The target was a bacterial DUF86 domain-containing protein: MRTDRLYLADITEAAEDIQRFIGTTTENEFVGHDMMKSAVLQKLMVIGEAASRISAELTARHPEIPWRDIAGFRNIAVHAYFSVDWRIVWATATKDVPALAEQILALQH

The starting antibody Fv, with heavy (HC) and light (LC) chains each numbered sequentially, was: VH: EVQLVESGGGLVQPGGSLRLSCAASGFLFYLYGMHWVRQAPGKGLEWVASINPLINKRYYADSVKGRFTISADTSKNTAYLQMNSLRAEDTAVYYCARALEITTDNSTALGYWGQGTLVTVSS VL: DIQMTQSPSSLSASVGDRVTITCRASQSISNYLAWYQQKPGKAPKLLIYSASSLQSGVPSRFSGSRSGTDFTLTISSLQPEDFATYYCQQYYSSKRTFGQGTKVEIK

Backbone model:
């Protein structure tokens, strides 16, 4: 059961990294910033993978958290280079990830 | 819980326009494909249009291509169907549906459905 | 376009009967087939996806199978709440198509 704590920490750490990578960057600057886009995608993949490995026991106790959706961040990363809408990646990174990280952090005390 | 609520149906004359809305909640809207399926009175189901926001792709049935436009506003968690040049054969209950799975193409079942909104095209 | 042909178009059966509905695709669609149930005045409900996978919350009396381009929905013991119209749908193509439906009536 210690593995859930590790995966939750992986999620919150990756979310903090995304905020740090983006800093004060605007959406228009982000879309043209190849290194930052790659770094953000790698962290979305970490978040998605960690969420997919959270135990069924924990996810059942916290149905208010959209665990399946968070796990789906991995699909964004898989398709980013050839097909993804970078405005979606931006919205994920700047709106949804911080909000979900707050919920995940509350589980850790 | 996933919830989809359609609105914007009504009575319209042939050649007229309507915009349908599908307000979504209970999931991260942009991760899933959104679909419109219609059912004429006493008839079967007909797929109309799909949008996959993740890859910014739209798909249309041949019967509506050029007349209908599907769109999504991720800030409002709402999908839209703009229907122009309406014809009598467009009379149907219009359902919105969410993809069952997060995919990068249209290869998933329709997992969740709204209750529908009636569009009547009549003189 | 991929045509989906359902049979029969309607059937009558008694509670407890085994019911079988068939859907044939006009070309190979792999396992990209879903089954939906629709009761009068209600939205469709997903029963089966990927030809044979049972959706969460659907009773185990429902099952799906595939043989080539022929797909089967089976209700092993029909219940009163199973009165409905059933539709198959292919999602192999970006242009999704439904079968014409099978109405299941009791008696």
């Amino acid at each position: 059961m210690r593995t859930d704590r590790l995966y939750l920490a992986d999620i919150t750490e990756a979310a903090e990294d995304i905020q740090r990578f983006i800093g004060t960057t605007t959406e228009n600057e982000f879309v043209g910033h190849d290194m930052m886009k790659s770094a953000v995608l790698q962290k979305l993949m970490v978040i998605g993978e960690a969420a997919s490995r959270i135990s069924a026991e924990l996810t059942a106790r916290h149905p208010e958290i959209p665990w399946r959706d968070i796990a789906g961040f991995r699909n964004i990363a898989v398709h980013a280079y050839f097909s993804v809408d970078w405005r979606i990646v931006w919205a994920t990174a700047t709106k949804d990830v911080p909000a979900l990280a707050e919920q995940i952090l509350a589980l850790q005390h | 819980e996933v919830q989809l609520v359609e609105s914007g149906g009504g009575l319209v004359q042939p050649g007229g326009s309507l915009r349908l809305s599908c307000a979504a909640s209970g999931f991260l809207f942009y991760l899933y494909g959104m679909h419109w399926v219609r059912q004429a009175p006493g008839k079967g189901l007909e797929w109309v249009a799909s949008i996959n926001p993740l890859i910014n792709k739209r798909y249309y049935a041949d019967s509506v291509k050029g007349r209908f436009t599907i769109s999504a506003d991720t800030s409002k968690n709402t999908a839209y169907l703009q229907m122009n040049s309406l014809r009598a054969e467009d009379t149907a209950v219009y359902y919105c549906a969410r993809a069952l799975e997060i995919t990068t193409d249209n290869s998933t079942a329709l997992g969740y459905w709204g209750q529908g909104t009636l569009v009547t095209v009549s003189s | 376009d991929i045509q989906m042909t359902q049979s029969p178009s309607s059937l009558s059966a008694s509670v407890g009967d085994r019911v079988t509905i068939t859907c044939r695709a006009s070309q190979s669609i792999s396992n990209y087939l879903a089954w939906y149930q629709q009761k009068p005045g209600k939205a469709p409900k997903l029963l089966i996806y990927s030809a044979s996978s049972l959706q969460s919350g659907v009773p185990s009396r429902f099952s799906g199978s595939r043989s080539g381009t022929d797909f089967t929905l089976t209700i092993s013991s029909l219940q009163p709440e199973d009165f409905a119209t059933y539709y198959c749908q292919q999602y192999y193509s970006s242009k999704r198509t439904f079968g014409q439906g099978t109405k299941v009536e009791i008696k």

All structures and changes in binding were computed predictions, and none was confirmed by measurement.

The first variant, LC Y32E in CDR-L1, ranked level with the starting design. Neither tyrosine nor glutamate kept any contact with the target, so the new charge apparently had nothing to act on. The starting design stayed the parent.

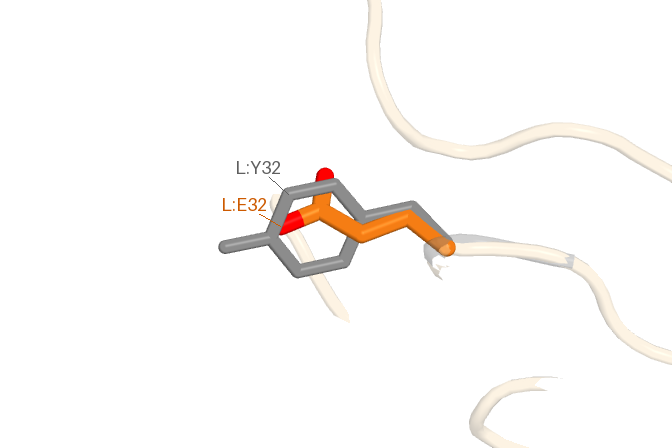
LC Y32E is overlaid on the new pose, old side chain gray and new orange, with no target residue (blue elsewhere) in range. Dashes in these pictures mark polar contacts in a single prediction; the text counts only contacts that most of the models share.

HC G33A, in CDR-H1, left predicted binding about the same and was not kept. It added only a methyl group, and the position stayed out of lasting contact with the target.

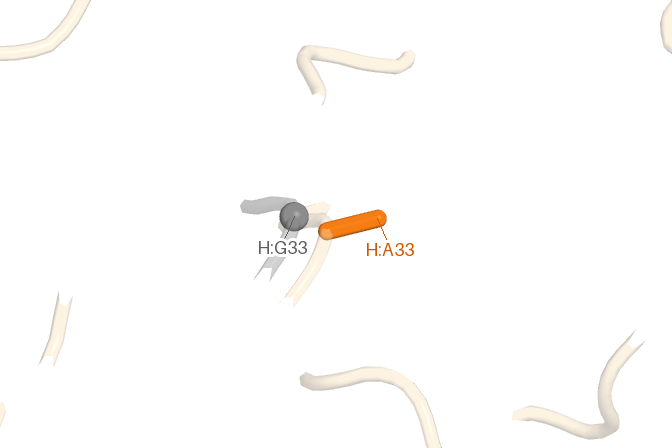
HC G33A is shown with no target residue near enough to draw.

In CDR-H3, HC I102Q came out even in the prediction. The isoleucine had rested against target Gly72 and Asn75, its backbone hydrogen-bonded to the latter. Glutamine bonded to the backbone of target Arg68 instead, while HC Thr74 reached target Ile88. The gains and losses seemed to cancel, and the parent stood.

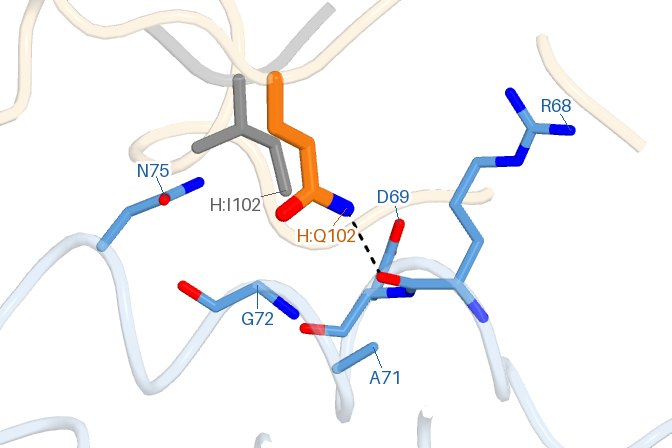
HC I102Q is shown with target Arg68, Asp69, Gly72 and Asn75.

HC Y32F, in CDR-H1, was predicted to impair binding. The tyrosine had both leaned on target Asp69 and hydrogen-bonded to it, and phenylalanine lacks the hydroxyl that suits a carboxylate. That was a plausible cause, but the new residue could not be placed reliably. Tyrosine stayed.

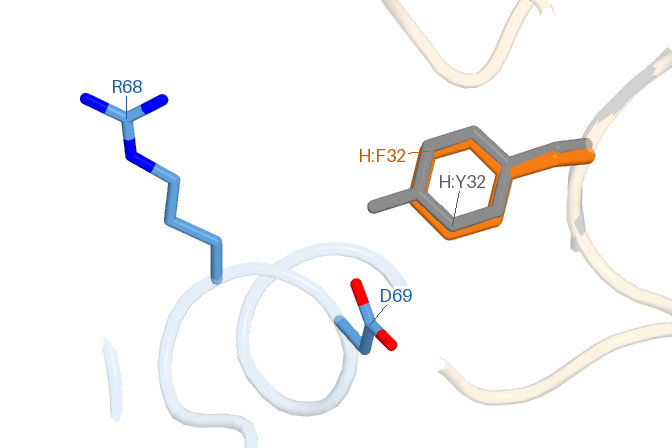
HC Y32F appears beside target Arg68 and Asp69.

HC I55L, in CDR-H2, ranked alongside the parent and was set aside. Its contact moved from Ser83, in a target loop, to His79, in a target helix. Other contacts shifted too, including the loss of HC Leu31 against target Phe73, with no apparent net cost.

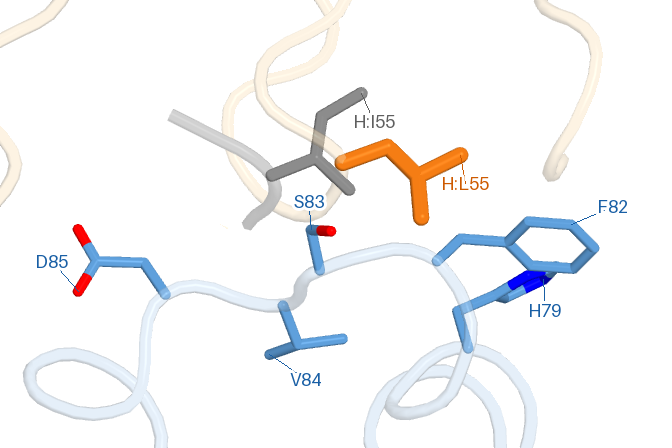
HC I55L is shown with target His79 and Phe82 through Asp85.

HC L100F, in CDR-H3, made no real difference to predicted binding. Leucine had only grazed target Arg68, and the larger ring did no more, although HC Arg98 now lay near that same arginine. The parent was unchanged.

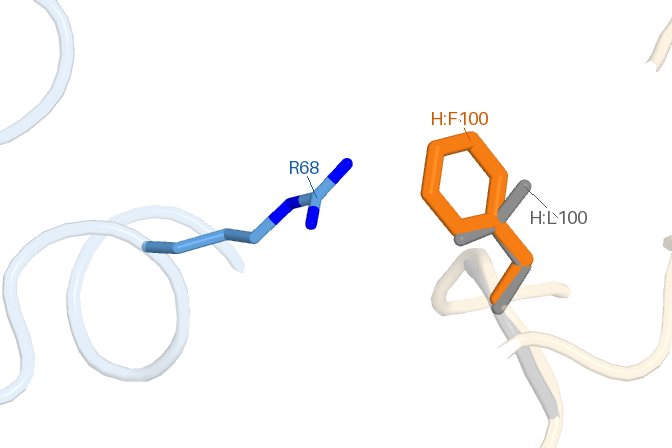
HC L100F appears next to target Arg68.

Further along that loop, HC T104L also tied with the parent in the ranking and was dropped. Both side chains lay against target His79, so extra hydrophobic bulk seemed to add little. Elsewhere HC Thr74 met target Ile88, and HC Ile102 lost its backbone bond to target Asn75.

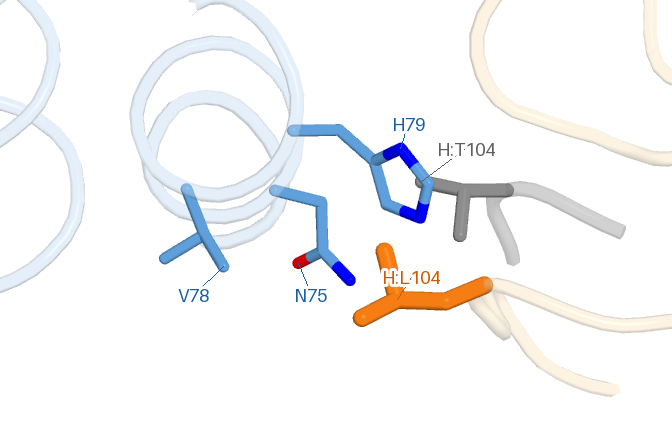
HC T104L is shown with target Asn75, Val78 and His79.

HC G111E, in CDR-H3, was predicted to improve binding. Glycine had made no lasting contact, whereas glutamate formed a salt bridge with target Arg68. HC Arg98 also came close to that arginine, and the added negative charge may have eased their repulsion. This variant became the parent.

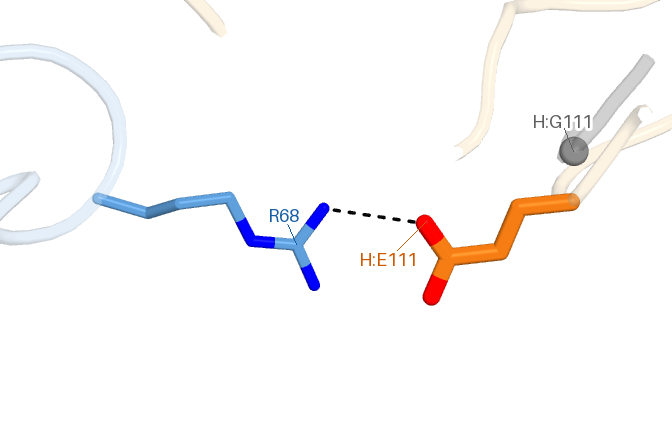
HC G111E appears with target Arg68.

HC Y30F/P53D, spanning CDR-H1 and CDR-H2, came out behind in the prediction and was discarded. HC Tyr30 had hydrogen-bonded to target Thr92 and Asp96. Phenylalanine lay against target Ile88 and Thr92 but could make no such bonds. HC Asp53 brushed target Ile88, as proline had, and also target Asp85. The missing hydroxyl, the added acid or both could have been responsible.

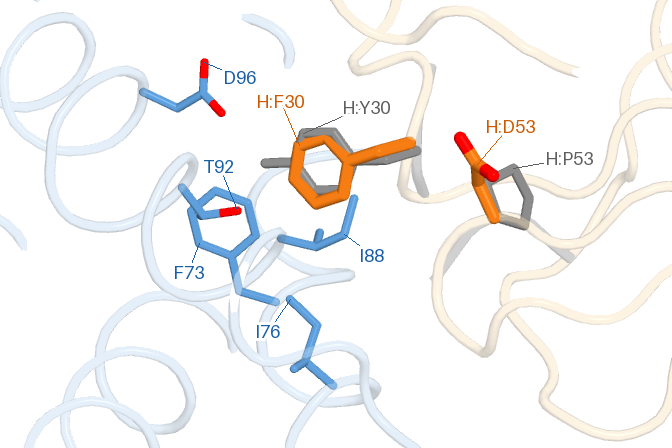
HC Y30F/P53D is shown with target Phe73, Ile76, Ile88, Thr92 and Asp96.

With HC F27N, in CDR-H1, the ranking hardly moved. A glancing contact with target Asp69 gave way to packing against target Pro66. Nearby, HC Leu28 gained contact with target Asp96 but lost its backbone bond to target Asp69. It looked like an even trade, and phenylalanine stayed.

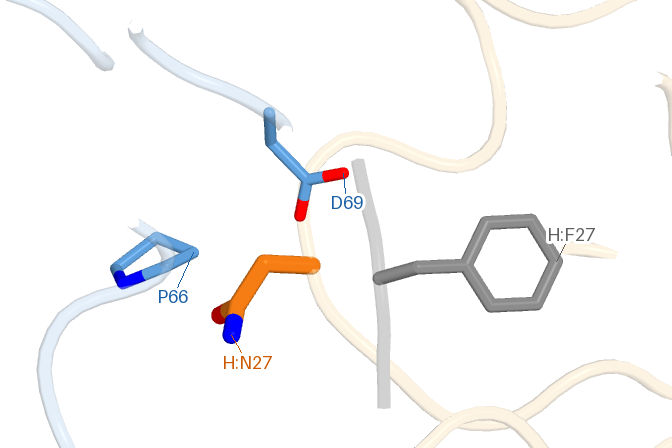
HC F27N appears with target Pro66 and Asp69.

The HC Y30D variant was predicted to bind much more weakly. Aspartate found a salt bridge with target Lys95, but gave up the ring's packing against target Ile88 and the hydrogen bonds to target Thr92 and Asp96. It also put a negative charge beside that target aspartate. The salt bridge presumably could not repay all this, and the mutation was rejected.

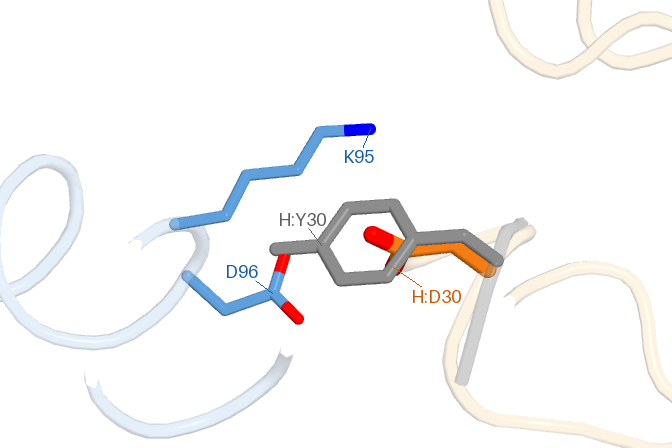
HC Y30D is shown with target Lys95 and Asp96, the old binder laid onto the new pose.

HC I102P ranked higher and became the new parent. Proline kept the backbone hydrogen bond to target Asn75 and settled against target Arg68 and Gly72. HC Leu31 also reached that glycine, and HC Tyr32 bonded to the backbone of target Asp69, though HC Leu54 lost its backbone bond to target Asp85. A glycine leaves room on a helix surface, which the compact ring may have filled while stiffening CDR-H3.

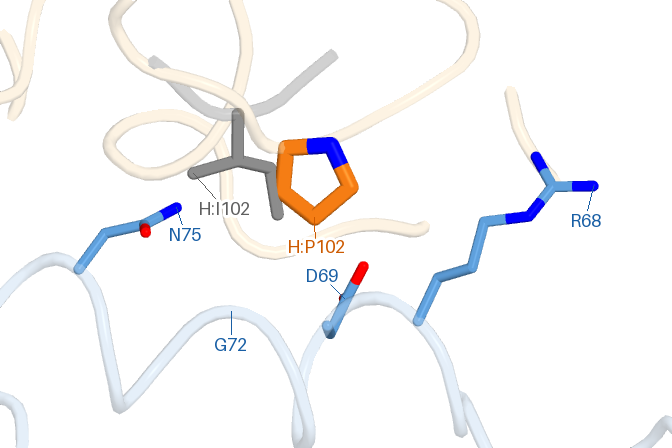
HC I102P appears with target Arg68, Asp69, Gly72 and Asn75.

HC L28V/I55F ranked far lower and was not kept. The shorter HC Val28 held on to target Asp69 and Asp96 but no longer reached target Phe73. HC Phe55 exchanged target Ser83 for Val78, while HC Leu54 came away from target Val84 and HC Thr104 from target His79. Lost hydrophobic packing was a likely contributor, but neither mutation was tested alone.

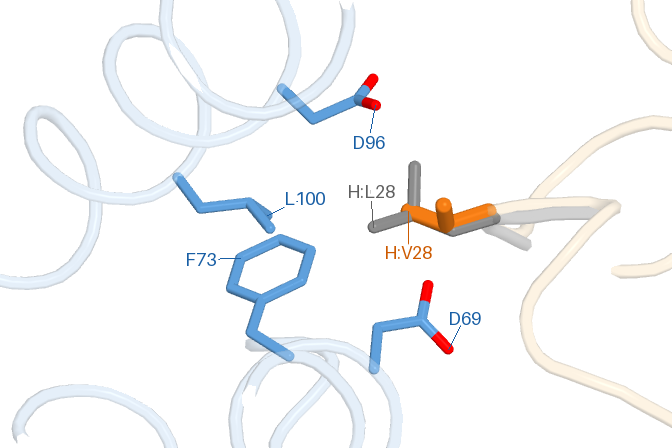
HC L28V is shown with target Asp69, Phe73, Asp96 and Leu100.

HC F27Y/I55R was predicted to bind more weakly, so the parent remained. HC Tyr27 skimmed target Asp69, just as phenylalanine had. HC Arg55 kept contact with target His79 but not Ser83, HC Leu54 lost target Val84, and HC Thr104 lost its hydrogen bond to target His79. These changes hinted that a long, charged side chain fitted poorly here, without excluding a role for the tyrosine.

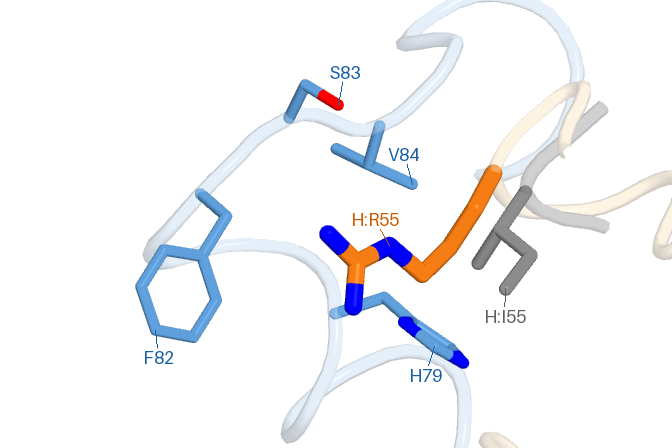
HC I55R appears with target His79, Phe82, Ser83 and Val84.

HC Y30M/L54I came out far behind in the prediction and was dropped. Methionine touched target Ile88 and Thr92 without replacing the tyrosine's hydrogen bonds. HC Leu54 had nestled against target Asn75, Ile76 and Val84, whereas isoleucine, which branches closer to the backbone, only grazed that surface. Either change could have driven the decline.

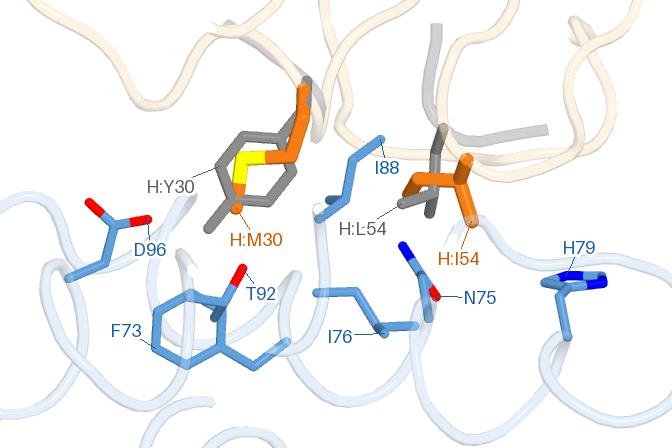
HC Y30M/L54I is shown with target Phe73, Asn75, Ile76, His79, Ile88, Thr92 and Asp96.

HC R98M, at the base of CDR-H3, was predicted to impair binding greatly. It removed a positive charge near target Arg68, which should have relieved repulsion. Methionine made no stable contact, and HC Leu31 lost target Gly72, but these changes hardly explained so large a drop. The arginine, which was retained, may have supported the loop's shape.

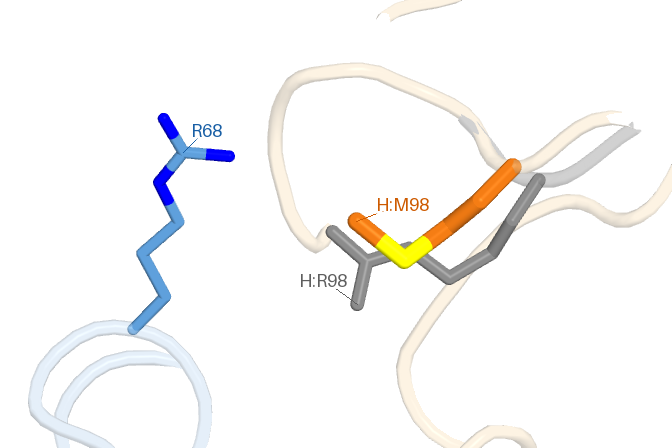
HC R98M appears with target Arg68.

HC I55A/T104N ranked worse and was set aside. Both positions still touched target His79, and asparagine preserved the hydrogen bond to it. However, HC Ala55 no longer reached target Ser83, HC Asn104 lost the threonine's contact with target Asn75, and HC Leu54 slipped off target Val84. Sparser packing probably mattered, though the two mutations could not be separated.

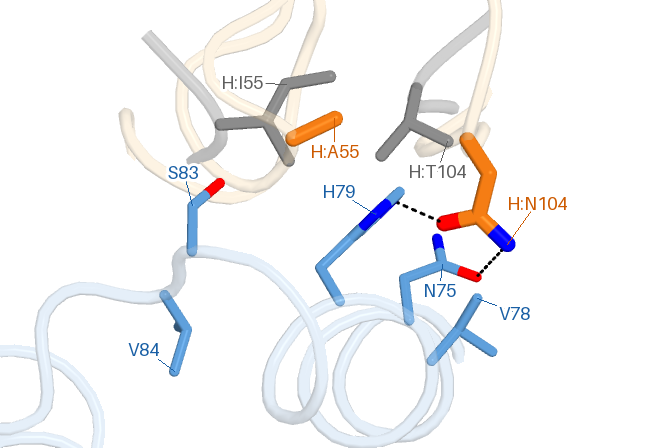
HC I55A/T104N is shown with target Asn75, Val78, His79, Ser83 and Val84.

HC L100Q/S107K, both in CDR-H3, came out ahead in the prediction and was carried forward. HC Gln100 made the same backbone hydrogen bond to target Arg68 as leucine had, and neither HC Ser107 nor HC Lys107 engaged the target steadily. The contacts did not explain the gain, and neither mutation could be credited alone.

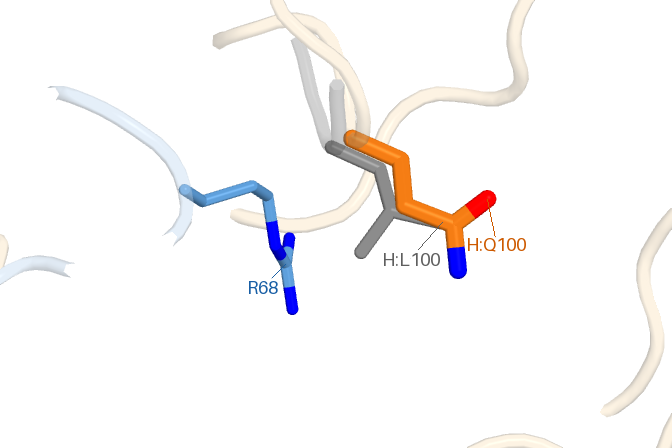
HC L100Q appears beside target Arg68.

The best design overall was therefore HC L100Q/I102P/S107K/G111E, which ranked far better than the start and had a confidently predicted interface. Its sequence was: VH: EVQLVESGGGLVQPGGSLRLSCAASGFLFYLYGMHWVRQAPGKGLEWVASINPLINKRYYADSVKGRFTISADTSKNTAYLQMNSLRAEDTAVYYCARAQEPTTDNKTALEYWGQGTLVTVSS VL: DIQMTQSPSSLSASVGDRVTITCRASQSISNYLAWYQQKPGKAPKLLIYSASSLQSGVPSRFSGSRSGTDFTLTISSLQPEDFATYYCQQYYSSKRTFGQGTKVEIK

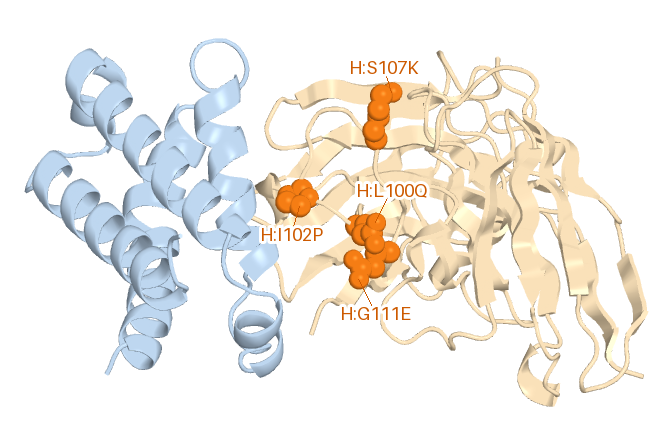
The whole final complex is shown with the target pale blue, the binder pale orange and the mutated side chains as orange spheres.

So what did this target want? The predictions favored a heavy-chain interface laid mainly along its helices. In CDR-H1, that meant hydrophobic HC Leu28 and Leu31 against target Phe73, and tyrosines that could both pack and hydrogen-bond: HC Tyr30 at target Ile88, Thr92 and Asp96, and HC Tyr32 at target Asp69. In CDR-H2, it meant aliphatic side chains, with HC Leu54 against target Ile76 and Val84, and isoleucine or leucine at HC position 55.

In CDR-H3, the predictions favored a compact HC Pro102 over target Gly72 and an acidic HC Glu111, which joined HC Glu101 in pairing with target Arg68. HC Thr104 covered target His79, with leucine tolerated there earlier, and HC Gln100 and Lys107 were favored as a pair.

They argued against replacing either contacting tyrosine, placing an acid beside target Asp96, or combining mutations that loosened the packing around target Phe73 and Val84. They also favored keeping HC Arg98, so a like charge near the target was not reason enough to remove a residue.